The target is the bacterial addiction module toxin RelE.

Target sequence: MQRRGELLPRARKDLEALPLSIQDQIIAKIELLRDFPELGPAMVDAFQGYRAILAAKNSYRVVYRILADDLVEVAYIRQCARQTRLRLVRGKE

Starting nanobody, numbered sequentially along its chain: QLQLVESGGGLVQAGGSMRLSCAASRNIIYGLMGWHRQAPGKQRELVAKIMVLTTNYADSVKGRFTISRDNTKNTVYLQMNSLKVEDTAVYYCAARELLETEIYWGQGTQVTVSS

Predicted complex (target, then binder):
């Protein structure tokens, strides 16, 4: 039994920049993709082919895709924009 | 492949302390590492496991055992205090890389607690 996926260099860099407790929570969520690669809903438009899951109390978005042979490729991790009106509607940020 | 080498086992009197080490042959910073043990005639059981910071312990060792890791040395430790005769077992290091299903096992190290 082999690797079910990996973190791309950008995702590793994004993760390394976060506090260790947040890393724990994100890693725990990423591990679910091992057994449930379709857990995150599919993204659209410019991100077609990618999926996203939320982690760390919905504070971070983990963007990934499913490759051949059900391999999961985690592309990057971004902090979710606040639900404040100003940036969600601009969009700015 | 990932190789795990345990060290630190041996004979210790009840009430004593012992520290086990497990060196991994390569970096597994985001993987899950842990310790299991198997006493004579019993099934192998989880003792402790650790991710980045989050730890989990078997109820029988809580408050007495502490798992930690040093990612600069690719090493996980098990500090065992207030040892009891029932802690006598072969202790195995275990690891699983992030997004993998296979568990890698060390060869085991004997811990014997005498009364």
């Amino acid at each position: 039994m082999q690797r079910r996926g990996e973190l791309l260099p950008r995702a590793r860099k994004d993760l390394e920049a976060l506090p260790l407790s947040i890393q724990d929570q994100i890693i725990a969520k990423i591990e679910l993709l091992r057994d449930f690669p379709e857990l995150g809903p599919a993204m659209v438009d410019a991100f077609q082919g990618y999926r996203a899951i939320l982690a760390a109390k919905n504070s971070y978005r983990v963007v990934y895709r499913i490759l051949a042979d059900d391999l999961v490729e985690v592309a990057y991790i971004r902090q979710c924009a606040r639900q404040t009106r100003l940036r969600l509607v601009r969009g700015k940020e | 492949q990932l190789q795990l080498v345990e060290s630190g086992g041996g004979l210790v009197q009840a009430g004593g302390s012992m520290r086990l080490s497990c060196a991994a042959s390569r970096n597994i910073i985001y993987g899950l590492m842990g310790w299991h043990r198997q006493a004579p005639g019993k099934q192998r059981e989880l003792v402790a496991k650790i991710m980045v910071l989050t730890t989990n312990y078997a109820d029988s060792v809580k408050g007495r055992f502490t798992i930690s890791r040093d990612n600069t040395k690719n090493t996980v430790y098990l500090q065992m205090n207030s040892l009891k005769v029932e802690d006598t077992a072969v202790y195995y290091c275990a690891a699983r890389e992030l997004l993998e299903t296979e568990i890698y096992w060390g060869q085991g190290t004997q811990v014997t607690v005498s009364s």

Every structure and binding outcome described here is computed rather than measured.

The first variant carries p.Tyr30Trp, in the binder's CDR1, where the tyrosine rests against target Leu15 and Ile27. In the prediction, this mutation seems to help binding. The tryptophan keeps those contacts, extends to target Leu7, Arg12 and Glu16, and hydrogen-bonds to Gln23. Its larger ring probably covers this partly hydrophobic patch more fully, enough to outweigh a lost salt bridge between binder Glu100 and target Arg3. This variant becomes the running best.

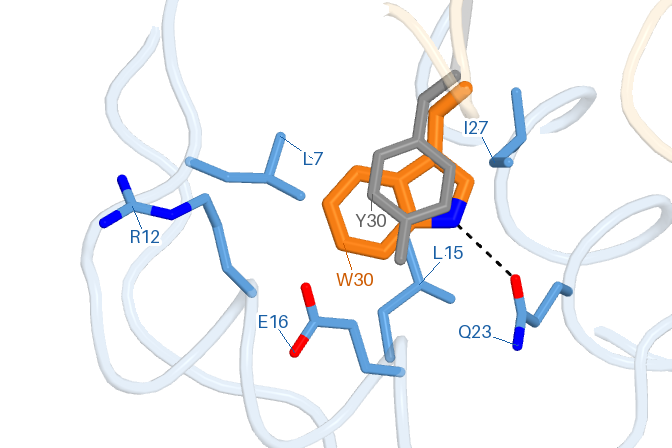
The p.Tyr30Trp site, with the old side chain in gray, the new one in orange, and target Leu7, Arg12, Leu15, Glu16, Gln23 and Ile27 in blue. Throughout, dashed lines are the polar contacts of just the one model drawn; the description keeps to bonds found in a majority of the models.

In CDR3, p.Leu98Tyr replaces a leucine that sits among target Leu7, Ile27, Ile30 and Glu31. This variant's predicted affinity probably sinks far below the running best. The model cannot place the binder reliably, so there are no new contacts to inspect. A bulky ring with a polar hydroxyl may fit poorly in this largely aliphatic site. Leu98 stays.

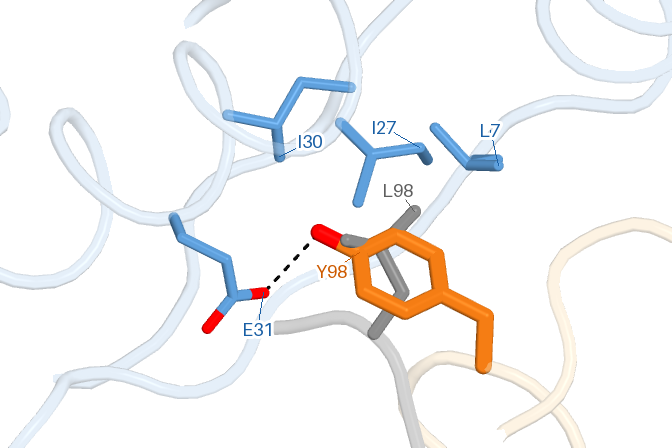
The p.Leu98Tyr site with target Leu7, Ile27, Ile30 and Glu31.

The pair p.Trp30Tyr + p.Thr101Ser alters the tryptophan spanning the patch around target Leu15 and a CDR3 threonine that leans on target Arg34. Our model estimates that the pair diminishes binding, and neither mutation is kept. Tyr30 reaches only target Leu15 and Ile27, while Ser101 merely grazes target Arg4 and Arg34. Undoing the earlier gain at position 30 could account for the decline, leaving the serine's effect uncertain.

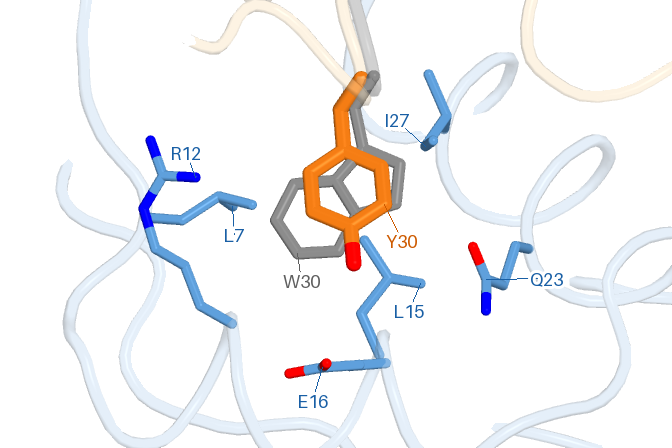
The p.Trp30Tyr site with target Leu7, Arg12, Leu15, Glu16, Gln23 and Ile27.

In CDR2, p.Val52Trp replaces a valine that lies against target Leu20 and Asp24 and hydrogen-bonds to Asp24 through its backbone. Predicted affinity is greatly diminished versus the running best, so Val52 stays. The tryptophan touches target Leu20, Gln23, Asp24 and Ile27 and hydrogen-bonds to the Leu20 backbone, but binder residues 52 and 54 lose their backbone bonds to Asp24. The contacts alone do not explain so large a drop; the bulky indole may be hard to accommodate against the helix.

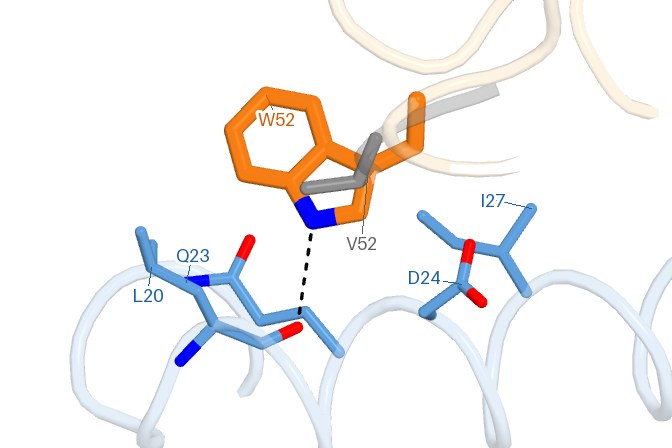
The p.Val52Trp site with target Leu20, Gln23, Asp24 and Ile27.

The variant p.Val52Ile + p.Leu98Phe enlarges both the valine beside target Leu20 and Asp24 and the leucine among target Leu7, Ile27, Ile30 and Glu31. As modelled, the combination seems to hurt binding, and it is set aside. Ile52 adds contacts with target Gln23 and Ile27, and Phe98 keeps the leucine's partners. Nearby, binder Leu53 loses target Leu20, and binder Leu99 trades target Ile30 for Leu7. The extra bulk may displace neighbouring residues, though neither mutation can be blamed individually.

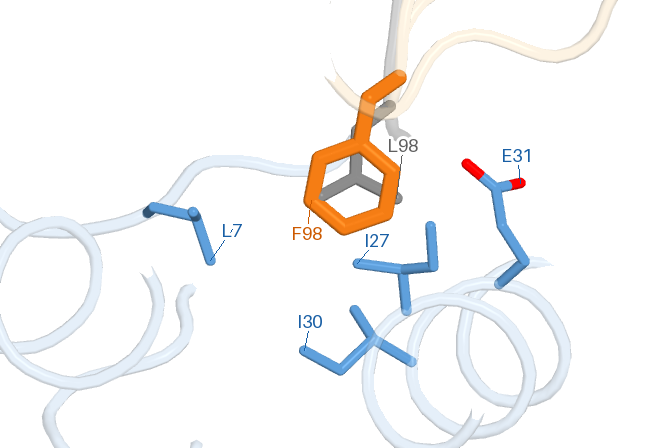
The p.Leu98Phe site with target Leu7, Ile27, Ile30 and Glu31.

The mutation p.Arg96His changes a CDR3 arginine that forms a salt bridge with target Glu31 while lying near the similarly charged target Arg34. This variant's computed affinity probably falls below the running best. The histidine hydrogen-bonds to both target residues, but a mostly neutral ring is likely an incomplete substitute for a positive charge beside Glu31. Arg96 stays.

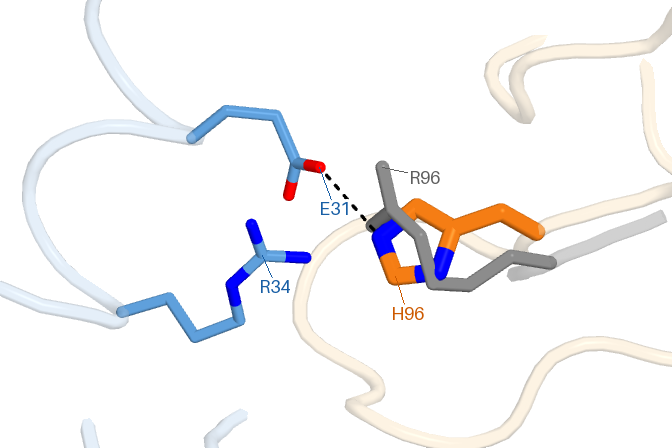
The p.Arg96His site with target Glu31 and Arg34.

Back in CDR2, p.Val52His replaces the valine that contacts target Leu20 and Asp24. Our model estimates that binding is essentially unchanged, and the running best keeps its valine. The histidine hydrogen-bonds to the backbone of target Leu20 and lies against Gln23, Asp24 and Ile27. It gives up the same backbone bonds to Asp24 as tryptophan does, which suggests that tryptophan's penalty owes more to its size than to those bonds.

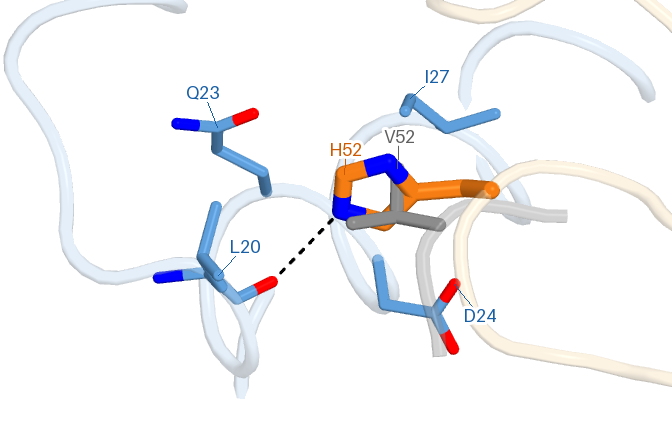
The p.Val52His site with target Leu20, Gln23, Asp24 and Ile27.

Next door, p.Leu53Ala shortens a leucine that touches target Leu20 and Ser21 and makes a backbone hydrogen bond to Asp24. Predicted affinity holds at about the level of the running best, which remains unchanged. The alanine loses the side-chain packing but preserves the backbone bond, so that packing appears to contribute little.

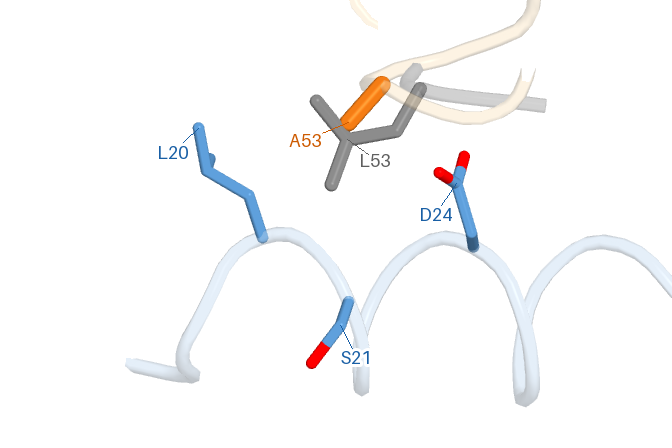
The p.Leu53Ala site with target Leu20, Ser21 and Asp24.

With p.Arg96Met, a long, uncharged side chain replaces the arginine paired with target Glu31 and close to Arg34. In the prediction, this seems to hurt binding severely, and Arg96 is retained. The methionine rests on target Arg34 but offers Glu31 no partner. The order at this position suggests that engaging the glutamate matters: a salt bridge ranks above hydrogen bonding, which ranks above nonpolar contact alone.

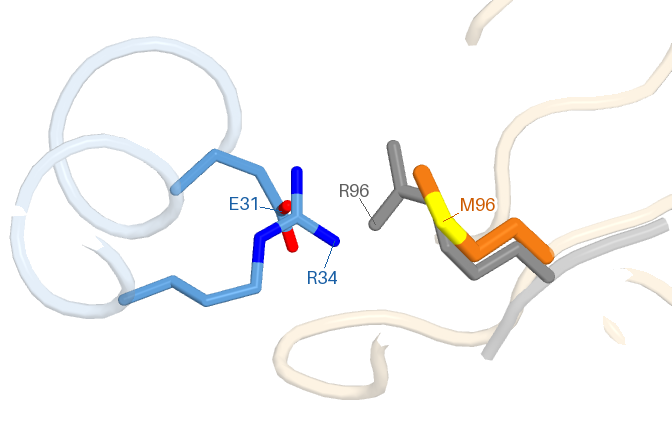
The p.Arg96Met site with target Glu31 and Arg34.

The mutation p.Thr54Ala changes a CDR2 threonine that hydrogen-bonds to target Asp24 through both its side chain and its backbone. This variant's modelled affinity probably stays level with the running best, and it is not carried forward. Only the backbone bond survives. The hydroxyl seems dispensable, perhaps because water can satisfy the aspartate about as well.

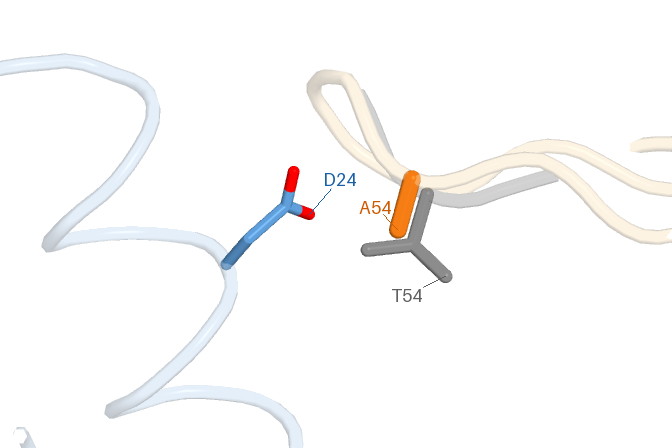
The p.Thr54Ala site with target Asp24.

In p.Leu98Lys, a flexible, positively charged residue replaces the leucine that contacts target Leu7, Ile27, Ile30 and Glu31. Our model estimates that this sharply diminishes binding, so Leu98 stays. No dependable bound arrangement emerges. Although target Glu31 is a possible charge partner, stripping water from an amino group to place it among hydrophobic side chains probably costs more than the pairing could repay.

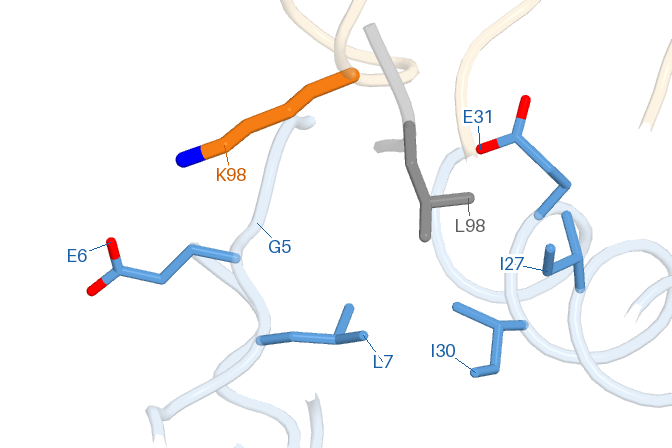
The p.Leu98Lys variant laid onto the earlier design's pose, with target Gly5, Glu6, Leu7, Ile27, Ile30 and Glu31.

The pair p.Gly31Ser + p.Thr101Asn changes a CDR1 glycine with no consistent target contact and the CDR3 threonine against target Arg34. Predicted affinity improves over the running best, and both mutations are carried forward. Ser31 also lacks a stable contact. Asn101 hydrogen-bonds to target Arg34, touches Arg4 and pairs backbone to backbone with Gln2, while binder Val52 loses its backbone bond to target Asp24. The asparagine's contacts are a plausible cause, but the serine could help by shaping its loop, and the two effects cannot be separated.

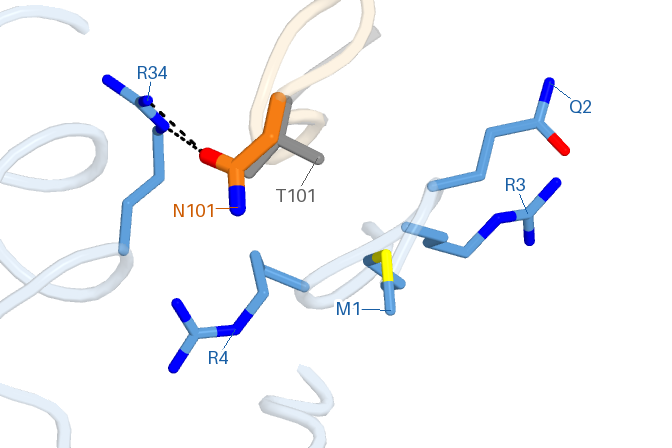
The p.Thr101Asn site with target Met1, Gln2, Arg3, Arg4 and Arg34.

In CDR2, p.Met51Gln replaces a methionine lying against target Ile27 and Glu31. As computed, the mutation seems to help binding, and it joins the running best. Glutamine has a similar reach, keeps both contacts and adds a hydrogen bond to Glu31. That bond may outweigh some loosening near the target's N-terminus, where binder Leu99 and Asn101 lose their backbone pairings with target Arg4 and Gln2, respectively, and binder Glu100 comes away from target Arg3.

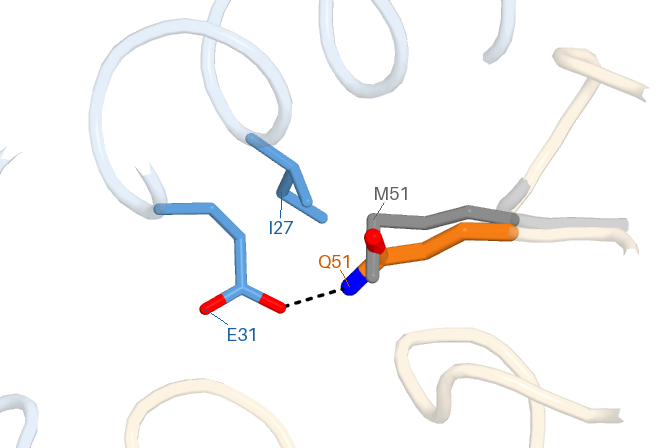
The p.Met51Gln site with target Ile27 and Glu31.

The mutation p.Glu100Gln neutralizes a CDR3 glutamate that now only brushes target Gly5 and Arg34. This variant's predicted affinity probably rises above the running best, which it replaces. Gln100 hydrogen-bonds to the backbone of Gly5, in a target strand, and its own backbone bonds to target Arg34. The likely advantage is that an amide can donate a hydrogen bond to a backbone carbonyl, which a charged carboxylate cannot do.

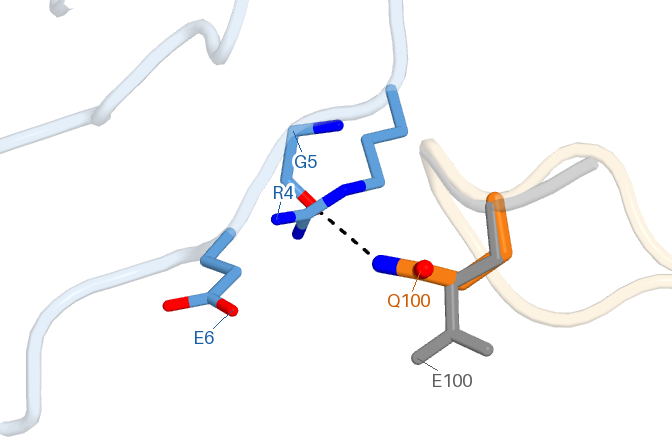
The p.Glu100Gln site with target Arg4, Gly5 and Glu6.

In CDR1, p.Trp30Lys replaces the tryptophan that covers target Leu7, Arg12, Leu15, Glu16 and Ile27 and bonds to Gln23. Our model estimates that this greatly diminishes binding, and Trp30 stays. The lysine forms a salt bridge with Glu16 and still touches Leu15 and Ile27, but loses the other partners. A charge pair apparently cannot replace the coverage of a broad ring here.

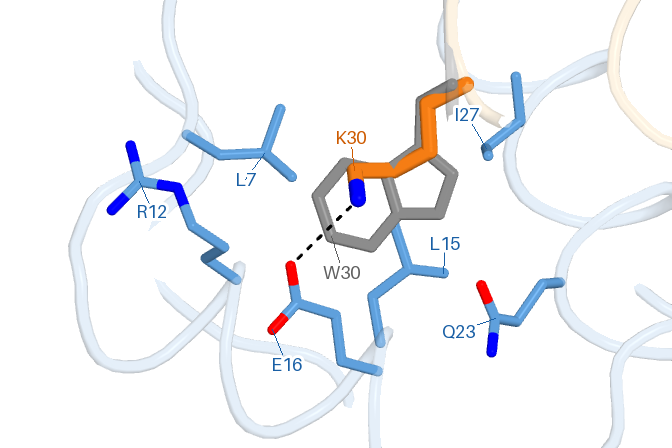
The p.Trp30Lys site with target Leu7, Arg12, Leu15, Glu16, Gln23 and Ile27.

The variant p.Leu53Asp + p.Asn101Val changes the leucine on target Leu20, Ser21 and Asp24, along with the asparagine that hydrogen-bonds to target Arg34 and the Gln2 backbone. Predicted affinity is diminished versus the running best, and neither mutation is kept. Asp53 makes only glancing contact and loses the backbone bond to target Asp24. Val101 pairs with the backbone of target Gln2 and touches Arg4 and Arg34, but has no hydrogen bond to Arg34. Repulsion between the aspartates, loss of the amide, or both may be responsible.

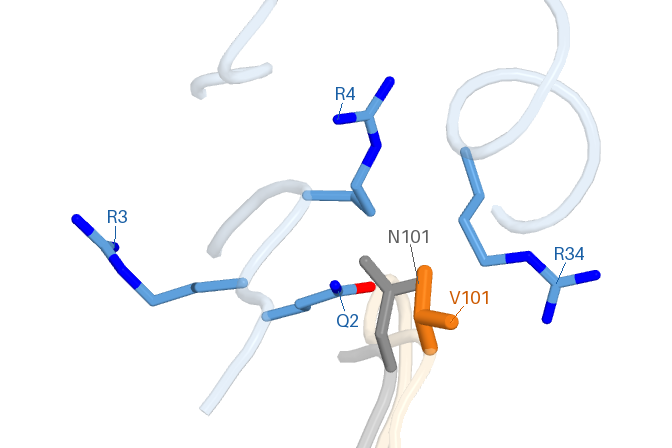
The p.Asn101Val site with target Gln2, Arg3, Arg4 and Arg34.

The best design overall carries p.Tyr30Trp + p.Gly31Ser + p.Met51Gln + p.Glu100Gln + p.Thr101Asn. It is predicted to bind far better than the starting nanobody, with a confidently modelled interface.

Final sequence: QLQLVESGGGLVQAGGSMRLSCAASRNIIWSLMGWHRQAPGKQRELVAKIQVLTTNYADSVKGRFTISRDNTKNTVYLQMNSLKVEDTAVYYCAARELLQNEIYWGQGTQVTVSS

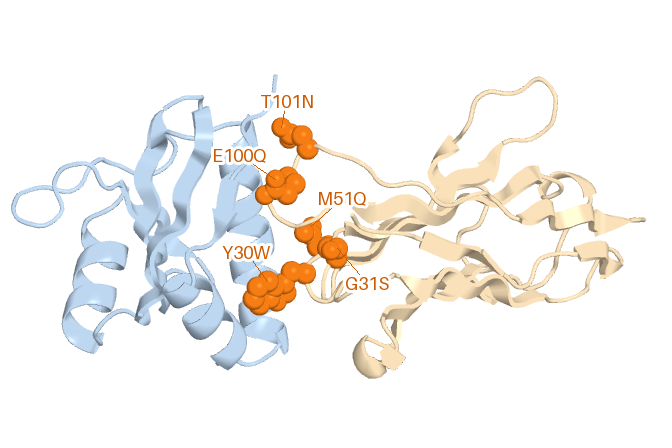
The whole final complex, with the target in pale blue, the binder in pale orange and the side chains that differ from the start as orange spheres.

Against RelE, the predictions favor a binder with well-fitted hydrophobic residues around target Leu7 and Ile27. Binder position 30 prefers a broad aromatic ring, with tryptophan ahead of tyrosine and far ahead of lysine. Position 98 prefers leucine, with tyrosine and lysine strongly disfavored. Binder Leu99 also lies between the target's strand and helix, though no variant tests it.

Around that core, the predictions favor polar partners for target Glu31, Arg34 and the N-terminal backbone. In the binder, this means a positive arginine at 96 and neutral amides at 51 and 100, plus asparagine at 101, which is supported only in combination with Ser31. Near target Asp24 the binder has more freedom, tolerating histidine at 52 or alanine at either 53 or 54. The predictions argue against a side chain as large as tryptophan at 52, against removing the charge at 96 and, more tentatively, against an acidic residue at 53.